The target is a lysozyme from Cyanophyceae: MKINQAGIDLIKSFESLAKKCGEKNGETLVTTYRCPAHILTIGYGTTGSKVKEGMEITESQAEQFLREDLEKFEKAVKRLVKVKLNDNEFSALVSFTYNCGEGNLESSTALKRLNEGNKVGCVEALQWWDKGGGKVLPGLVKRRKAEGDLFLSKASS

The starting minibinder is: MSEAQEELRELVKEVLEFLERMVDSASGEEREEIEEAIAYLRFMLENEIFRSRTVFQIIQKFLGR

Here is the predicted structure of the unmutated complex.
């Protein structure tokens, strides 16, 4: 099972496309930069051996790198979820797992409720992942709401 | 700038404020780790390169829930 375009668009909306360096055929072009830890990075946050110093890629190519980066999280969701999911439900969980980590999904009440067949209760529990320093953080609330809305969206087929 | 991007910028600012208060009373390795996280958050704001995954990791490590 693979993340759908709605899930990709959700993740992209909460990440930056970097580092912009021009345009090619009407498409944004990005090149490498180093994060504060001096890690060579491109696109929506892609690192590793496929990233070569000074390479230039289009936004479409950066999206393809993001899809490859998400494979680990897709595998984690497939391994942990014991019930059937439609594409929107799967994609929402991939987005959550990418943001919050596999360990947090694995230990979550959201996953427990989902594996008991309680999808509404799963969505409710996903919303609880919205705090830092004992305080509700609006930016996390917004992302969790978007993920819940995607999960509950009707599959087109 | 989209609403999602605007909320992400505000999230980064809020987390940065938490860490800036914490660093004043931190020392040794703990202080160095907080300073590295501050550098990440400042980098995001200065360059407008936001990484929500990294922000969540910083929240979990230093602020908890």
């Amino acid at each position: 099972m693979k993340i759908n375009q709605a899930g990709i668009d959700l993740i992209k909306s909460f990440e930056s496309l970097a580092k912009k360096c021009g345009e090619k055929n009407g498409e944004t072009l990005v090149t490498t930069y180093r994060c504060p830890a001096h890690i060579l990075t491109i696109g929506y946050g892609t690192t590793g051996s496929k990233v070569k110093e000074g390479m230039e890629i289009t936004e479409s190519q950066a999206e393809q790198f993001l899809r490859e980066d998400l494979e680990k999280f897709e595998k984690a969701v497939k391994r942990l979820v014991k019930v059937k999911l439609n594409d929107n439900e799967f994609s929402a969980l991939v987005s959550f797992t990418y943001n919050c980590g596999e360990g947090n999904l694995e230990s979550s009440t959201a996953l427990k409720r989902l594996n008991e067949g309680n999808k509404v209760g799963c969505v409710e529990a996903l919303q609880w992942w919205d705090k830092g320093g004992g305080k509700v953080l609006p930016g996390l609330v917004k992302r969790r709401k978007a993920e819940g809305d995607l999960f509950l969206s009707k599959a087109s087929s | 700038m989209s609403e999602a991007q605007e909320e992400l910028r505000e999230l980064v600012k809020e987390v940065l404020e938490f860490l800036e208060r914490m660093v004043d009373s931190a020392s040794g390795e703990e202080r160095e780790e907080i300073e590295e996280a501050i550098a990440y958050l400042r980098f995001m704001l200065e360059n407008e390169i936001f990484r929500s995954r990294t922000v969540f990791q910083i929240i979990q490590k230093f602020l908890g829930r």

All structures and binding effects here are computed, not measured.

The first variant has histidine in place of the binder's Ser52, which hydrogen-bonds to target Phe14, Glu15, Asn99 and Arg143, and serine in place of Gln60, which bonds to target Asn104. Is binding unchanged? Yes, it is predicted to be about the same, so the starting design remains the parent. His52 packs against target Phe14 and Arg143 and reaches the Gly139 backbone, while Ser60 only grazes Asn104. Gains and losses may cancel.

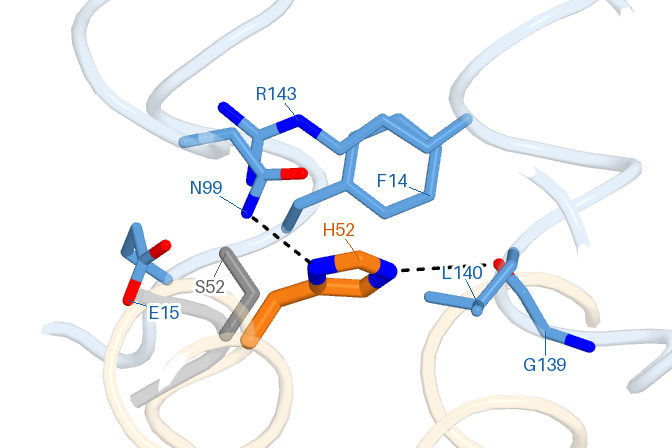
Histidine in place of Ser52 near target Phe14, Asn99 and Arg143, with the old side chain gray, the new one orange and target residues blue. Dashes in these pictures mark polar contacts in a single prediction; the description keeps to bonds found in a majority of the models.

Leu11, in the binder's first helix, rests on target Leu137, Gly139 and Leu140, and Phe18 on target Gly133 and Lys135. Would lysine in place of Leu11 and isoleucine in place of Phe18 make binding weaker or stronger? Far weaker, the model predicts. No reliable complex emerges, so there are no new contacts to explain why.

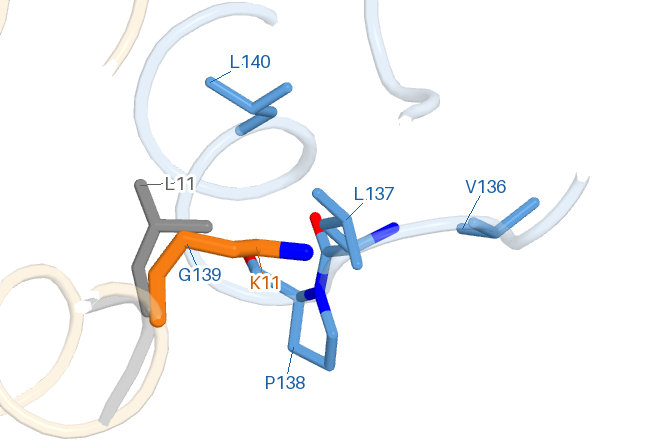
Lysine in place of Leu11, overlaid on the parent's pose beside target Leu137, Gly139 and Leu140.

Gln5 hydrogen-bonds to the backbone of target Ser13 and Glu15, and Ile59, in the third helix, leans on target Leu137. How would arginine in place of Gln5 and serine in place of Ile59 affect complex formation? It is predicted to be strongly disfavored. Both new residues merely brush the target. Serine is probably too small and polar to cover a leucine, though either mutation could be responsible.

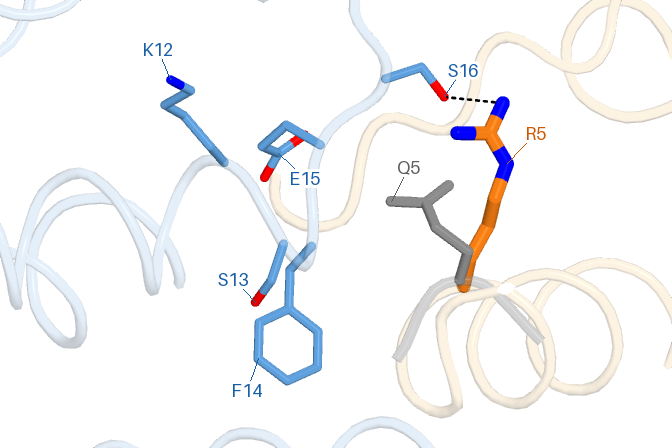
Arginine in place of Gln5, near target Ser13, Glu15 and Ser16.

Next come glutamate in place of Leu11, on the target's Leu137 loop, and glutamine in place of Arg65, which touches target Trp129 and bonds to the Trp128 backbone. Do they sacrifice binding strength? No, predicted strength improves, and this variant becomes the parent. Gln65 keeps only the Trp129 contact. Glu11 packs along target Leu137 to Gly139 and hydrogen-bonds to the backbone of Gly139 and Leu140. Those residues begin a helix, where free backbone NH groups welcome a carboxylate, a plausible source of the gain.

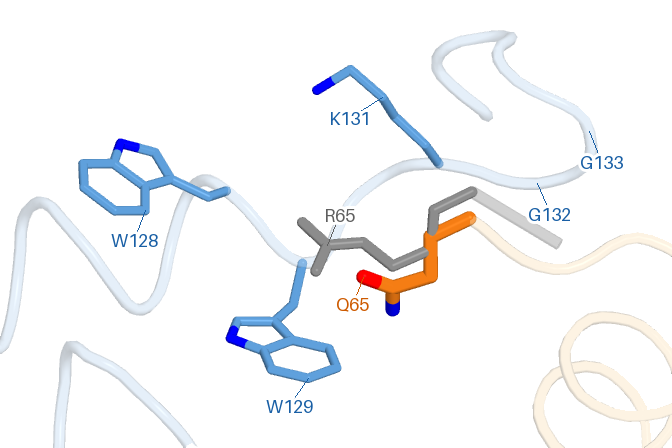
Glutamine in place of Arg65, near target Trp128 and Trp129.

Phe43, in the second helix, sits on target Tyr33 and Pro36. The loop residue Arg51 hydrogen-bonds to target Tyr33 and the Ser16 and Gly43 backbones, and lies against Tyr44 and Gly45. Do leucine in place of Phe43 and glycine in place of Arg51 make a better binder? No, a much worse one is predicted. The model finds no convincing placement, perhaps because glycine has no side chain to make arginine's bonds.

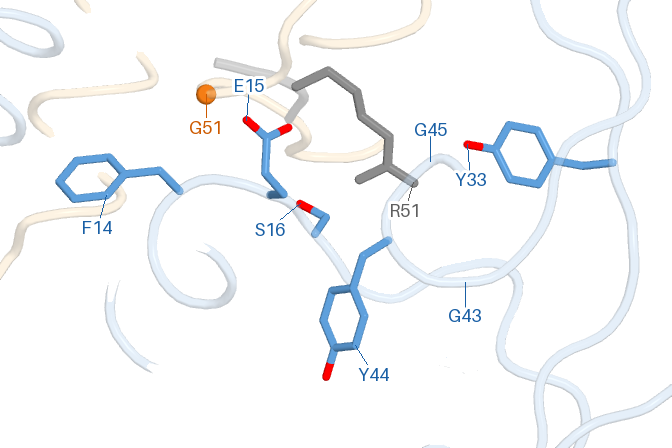
Glycine in place of Arg51, overlaid on the parent's pose near target Ser16, Tyr33 and Gly43.

Tyr40 covers target Cys35, Pro36 and Ala37, while Phe50 bonds to target Ser16 through its backbone. Do leucine in place of Tyr40 and isoleucine in place of Phe50 leave binding unchanged? No, predicted binding goes down. Ile50 keeps the backbone bonds, but Leu40 loses target Ala37, hinting that a broad ring covers this patch better.

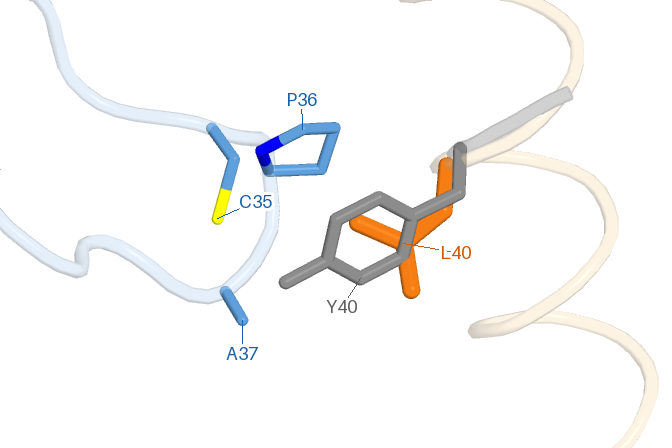
Leucine in place of Tyr40, beside target Cys35, Pro36 and Ala37.

Glu7 touches target Pro138, Gly139 and Lys142, and Phe56 packs against target Asn99, Cys100 and Leu140. Would leucine in place of Glu7 and asparagine in place of Phe56 weaken or strengthen binding? Probably neither, as the prediction roughly matches the parent's. Leu7 still meets target Pro138 and Lys142. Asn56 hydrogen-bonds to target Asn99, which may offset the lost ring.

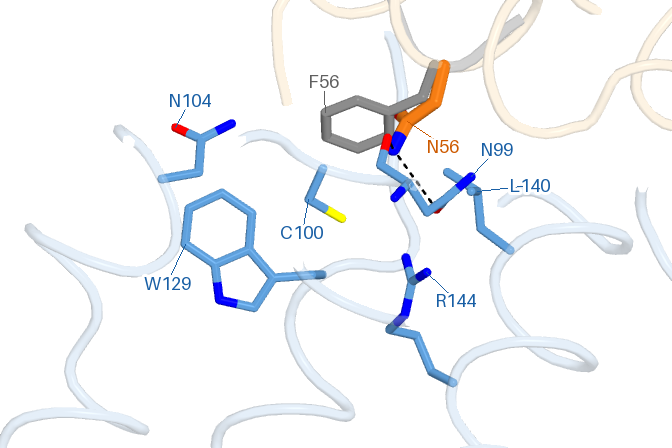
Asparagine in place of Phe56, near target Asn99, Cys100 and Leu140.

Glu11 holds the backbone of target Gly139 and Leu140, and Leu63 rests on target Gly132. What do lysine in place of Glu11 and phenylalanine in place of Leu63 do to complex formation? They are predicted to disfavor it heavily, leaving no dependable pose. Both variants with Lys11 fare this way, suggesting that a positive charge suits this helix end poorly, although neither isolates it.

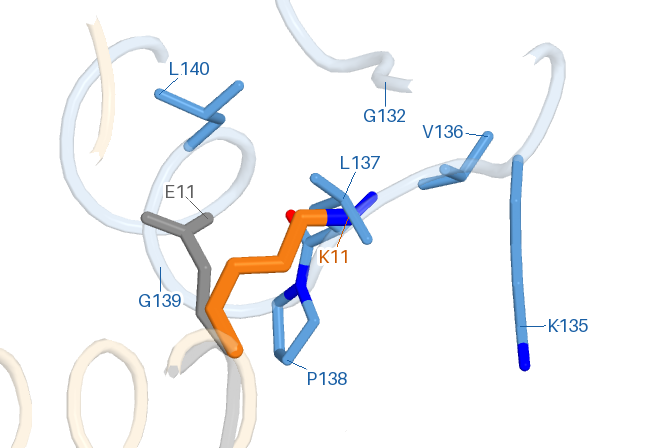
Lysine in place of Glu11, overlaid on the parent's pose near target Gly139 and Leu140.

Another variant has asparagine in place of Glu48, which skims target Ser16, and valine in place of Arg51, which bonds to target Ser16, Tyr33 and Gly43. Is strength sacrificed? Yes, the predicted loss is large. Asn48 stays peripheral, and Val51 makes only glancing contact with target Glu15 and Tyr33. A short hydrocarbon side chain cannot supply arginine's hydrogen bonds, the likelier cause.

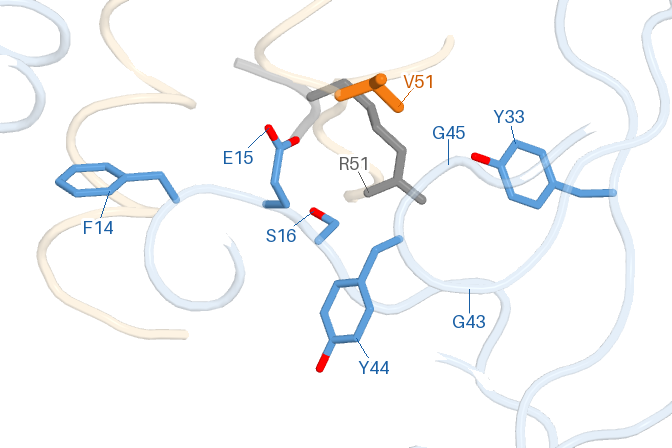
Valine in place of Arg51, near target Glu15, Tyr33 and Gly43.

Glu7 lies by target Pro138 and Lys142, while Arg53 packs on target Tyr98 and bonds to its backbone and to Glu15. Do leucine in place of Glu7 and isoleucine in place of Arg53 improve the binder? No, predicted binding is worse. Ile53 still touches target Tyr98 but loses the hydrogen bonds. Since Leu7 was tolerated earlier, suspicion falls on Ile53.

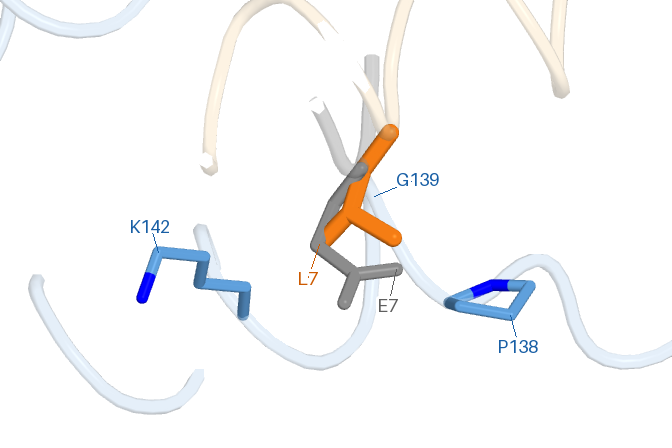
Leucine in place of Glu7, beside target Pro138, Gly139 and Lys142.

With arginine in place of Leu8, which contacts target Phe14, and tyrosine in place of Arg53, on target Tyr98, does binding stay the same? No, it is predicted to fall sharply. Arg8 keeps target Phe14 and bonds to its backbone, but Tyr53 leaves Tyr98 for Asn99. Arg53's lost bonds may again matter, as may a charge in leucine's hydrophobic spot.

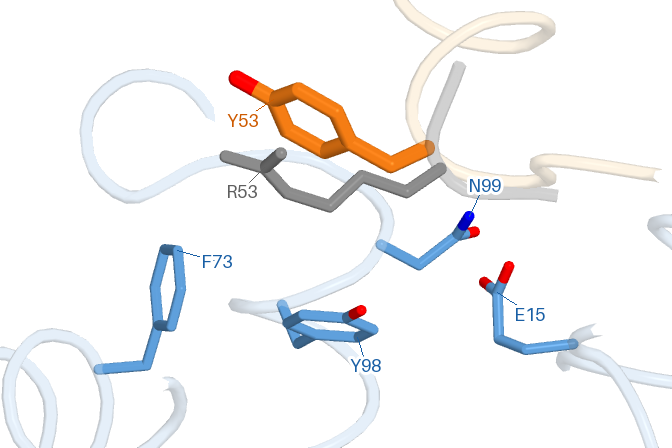
Tyrosine in place of Arg53, near target Tyr98 and Asn99.

Glu14 forms a salt bridge with target Lys135 and touches Leu137, and Ser52 sits among target Phe14, Asn99 and Arg143. Would methionine in place of Glu14 and glutamine in place of Ser52 bind more weakly or more strongly? More strongly, by prediction, making this the new parent. Met14 trades the salt bridge for packing across target Leu137 and Pro138. Gln52 adds packing on target Leu140 and Arg143 and a bond to the Gly139 backbone. Both seem to fit more snugly, and the credit cannot be divided.

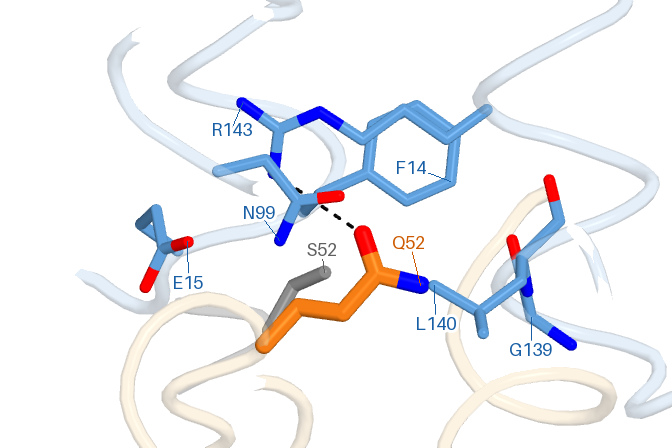
Glutamine in place of Ser52, among target Phe14, Asn99, Gly139 and Arg143.

Gln52 now bonds to target Gly139 and Arg143, and Phe56 contacts target Asn99, Cys100, Trp129 and Leu140. How does complex formation respond to phenylalanine in place of Gln52 and tyrosine in place of Phe56? It is predicted to be much less favorable. Phe52 packs but has no side-chain hydrogen bonds, and Tyr56 loses target Asn99 and Trp129. The added bulk may crowd this partly polar site.

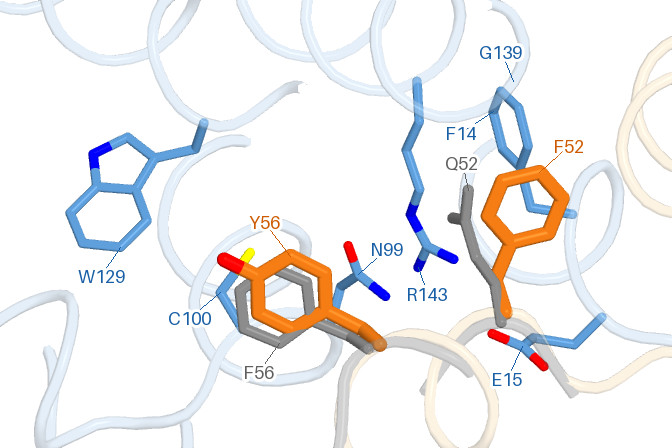
Phenylalanine in place of Gln52 and tyrosine in place of Phe56, near target Phe14, Asn99 and Trp129.

Glu11 grips the backbone of target Gly139 and Leu140, and Arg51 that of target Ser16 and Gly43. Do isoleucine in place of Glu11 and asparagine in place of Arg51 cost binding strength? Yes, a great deal in the model. Ile11 retains only packing on target Gly139, and Asn51 scarcely reaches the target. Polarity without length appears insufficient at position 51.

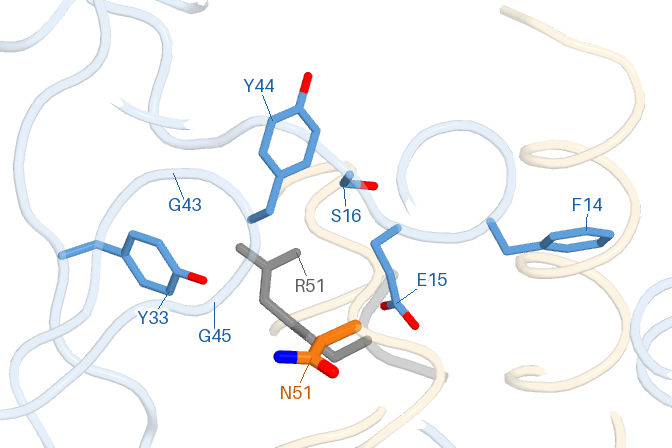
Asparagine in place of Arg51, near target Glu15, Tyr33 and Gly45.

Met1 has no stable target contact, and Tyr40 spans target Cys35 to Ala37. Do isoleucine in place of Met1 and phenylalanine in place of Tyr40 make a better binder? No, the prediction is essentially no different. Ile1 grazes target Ser13, and Phe40 keeps tyrosine's contacts, so the hydroxyl looks dispensable.

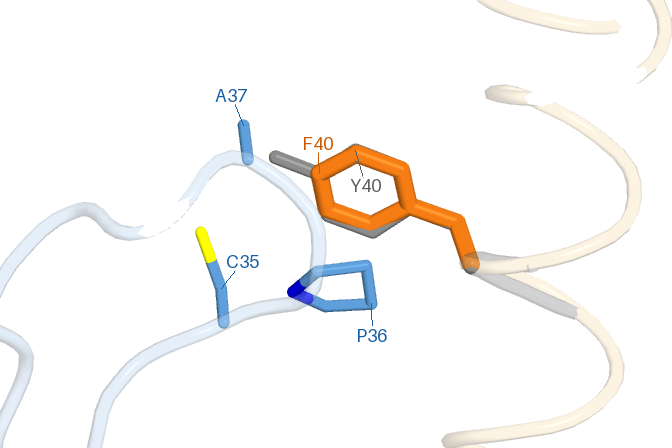
Phenylalanine in place of Tyr40, beside target Cys35, Pro36 and Ala37.

Glu7 now forms a salt bridge with target Lys142, and Arg51 still bonds to target Ser16, Tyr33 and Gly43. Do glutamine in place of Glu7 and isoleucine in place of Arg51 leave binding as it is? No, predicted binding drops steeply. Gln7 keeps its packing without the salt bridge, while Ile51 hardly meets the target. Every variant lacking Arg51 fares similarly, which points to that loss.

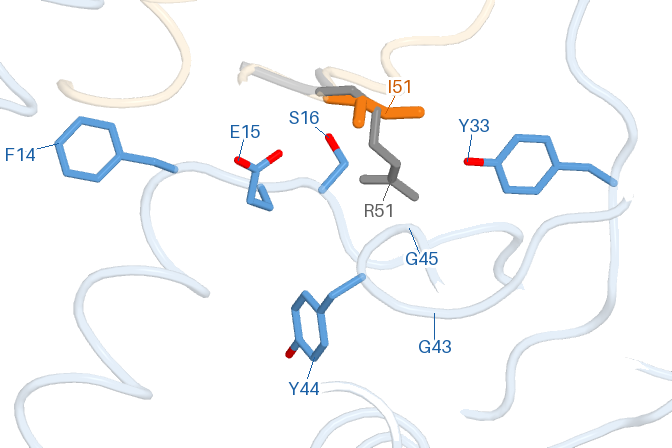
Isoleucine in place of Arg51, near target Glu15, Tyr33 and Gly43.

Ala4 touches target Phe14 and Lys142, and Gln60 bonds to target Asn104. Would leucine in place of Ala4 and alanine in place of Gln60 give weaker or stronger binding? Neither, as it is predicted to be about equal. Leu4 adds target Ser13, and Ala60 lets go of the target. As with Ser60, the Asn104 bond seems expendable.

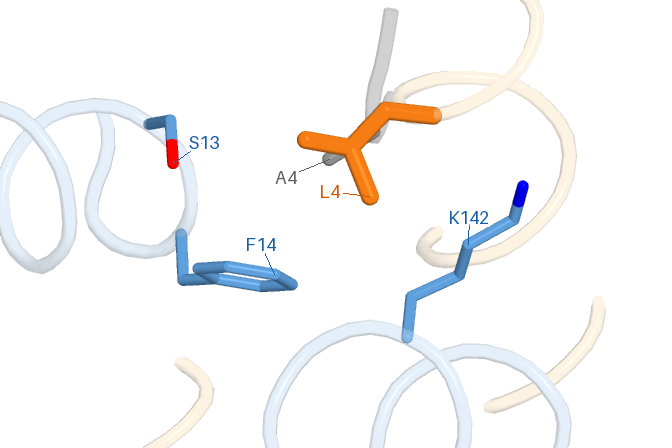
Leucine in place of Ala4, near target Ser13, Phe14 and Lys142.

What happens to complex formation with valine in place of Ala4, beside target Phe14 and Lys142, and leucine in place of Ile49, on target Ala18? It is predicted to be largely unaffected. Val4 keeps alanine's contacts, and Leu49 adds target Ser16 and Tyr33. Both positions appear to accept modest hydrophobic swaps.

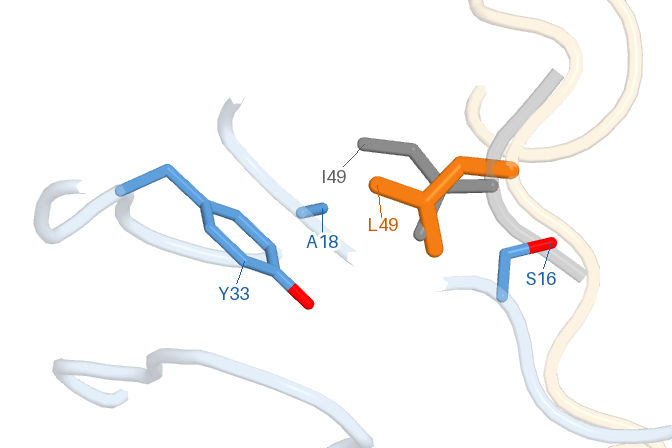
Leucine in place of Ile49, near target Ser16, Ala18 and Tyr33.

Met14 lies across target Leu137 and Pro138, and Gln52 reaches target Gly139 and Leu140. Do tryptophan in place of Met14 and asparagine in place of Gln52 sacrifice strength? Yes, severely, according to the prediction. Trp14 leaves target Pro138 for Gly132 and Lys135, and Asn52 falls short of Gly139 and Leu140. The smaller serine was workable at position 52, so reach alone cannot explain this, and tryptophan's bulk may contribute.

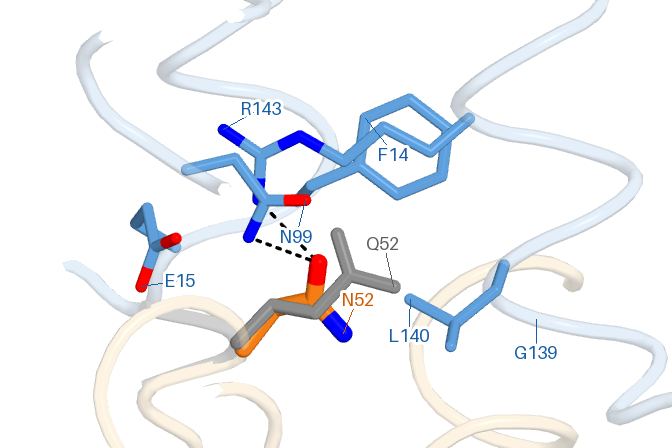
Asparagine in place of Gln52, near target Asn99, Gly139 and Arg143.

The best design overall carries Glu11, Met14, Gln52 and Gln65, and is predicted to bind better than the start, with a confidently modelled interface: MSEAQEELREEVKMVLEFLERMVDSASGEEREEIEEAIAYLRFMLENEIFRQRTVFQIIQKFLGQ

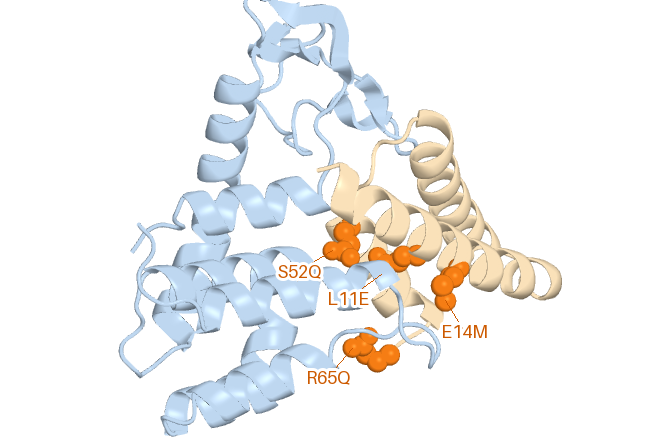
The final complex, with the target pale blue, the binder pale orange and the side chains that differ from the start as orange spheres.

So what does this lysozyme want? Because the mutations came in pairs, each preference is an inference. The predictions most consistently favor arginine at binder position 51, long enough to bond to target Ser16, Tyr33 and Gly43. They also favor glutamate at 11 against the target's Gly139 and Leu140 backbone, glutamine at 52 between target Phe14 and Arg143, and arginine at 53 on target Tyr98. For packing, they lean toward methionine at 14 and isoleucine at 59 around target Leu137, leucine at 8 on target Phe14, and an aromatic ring at 40 over target Pro36.

Binder positions 1, 4, 49 and 60 look forgiving. The predictions argue against replacing Arg51 or Arg53, against lysine at 11, and against large aromatic side chains at 14 or 52.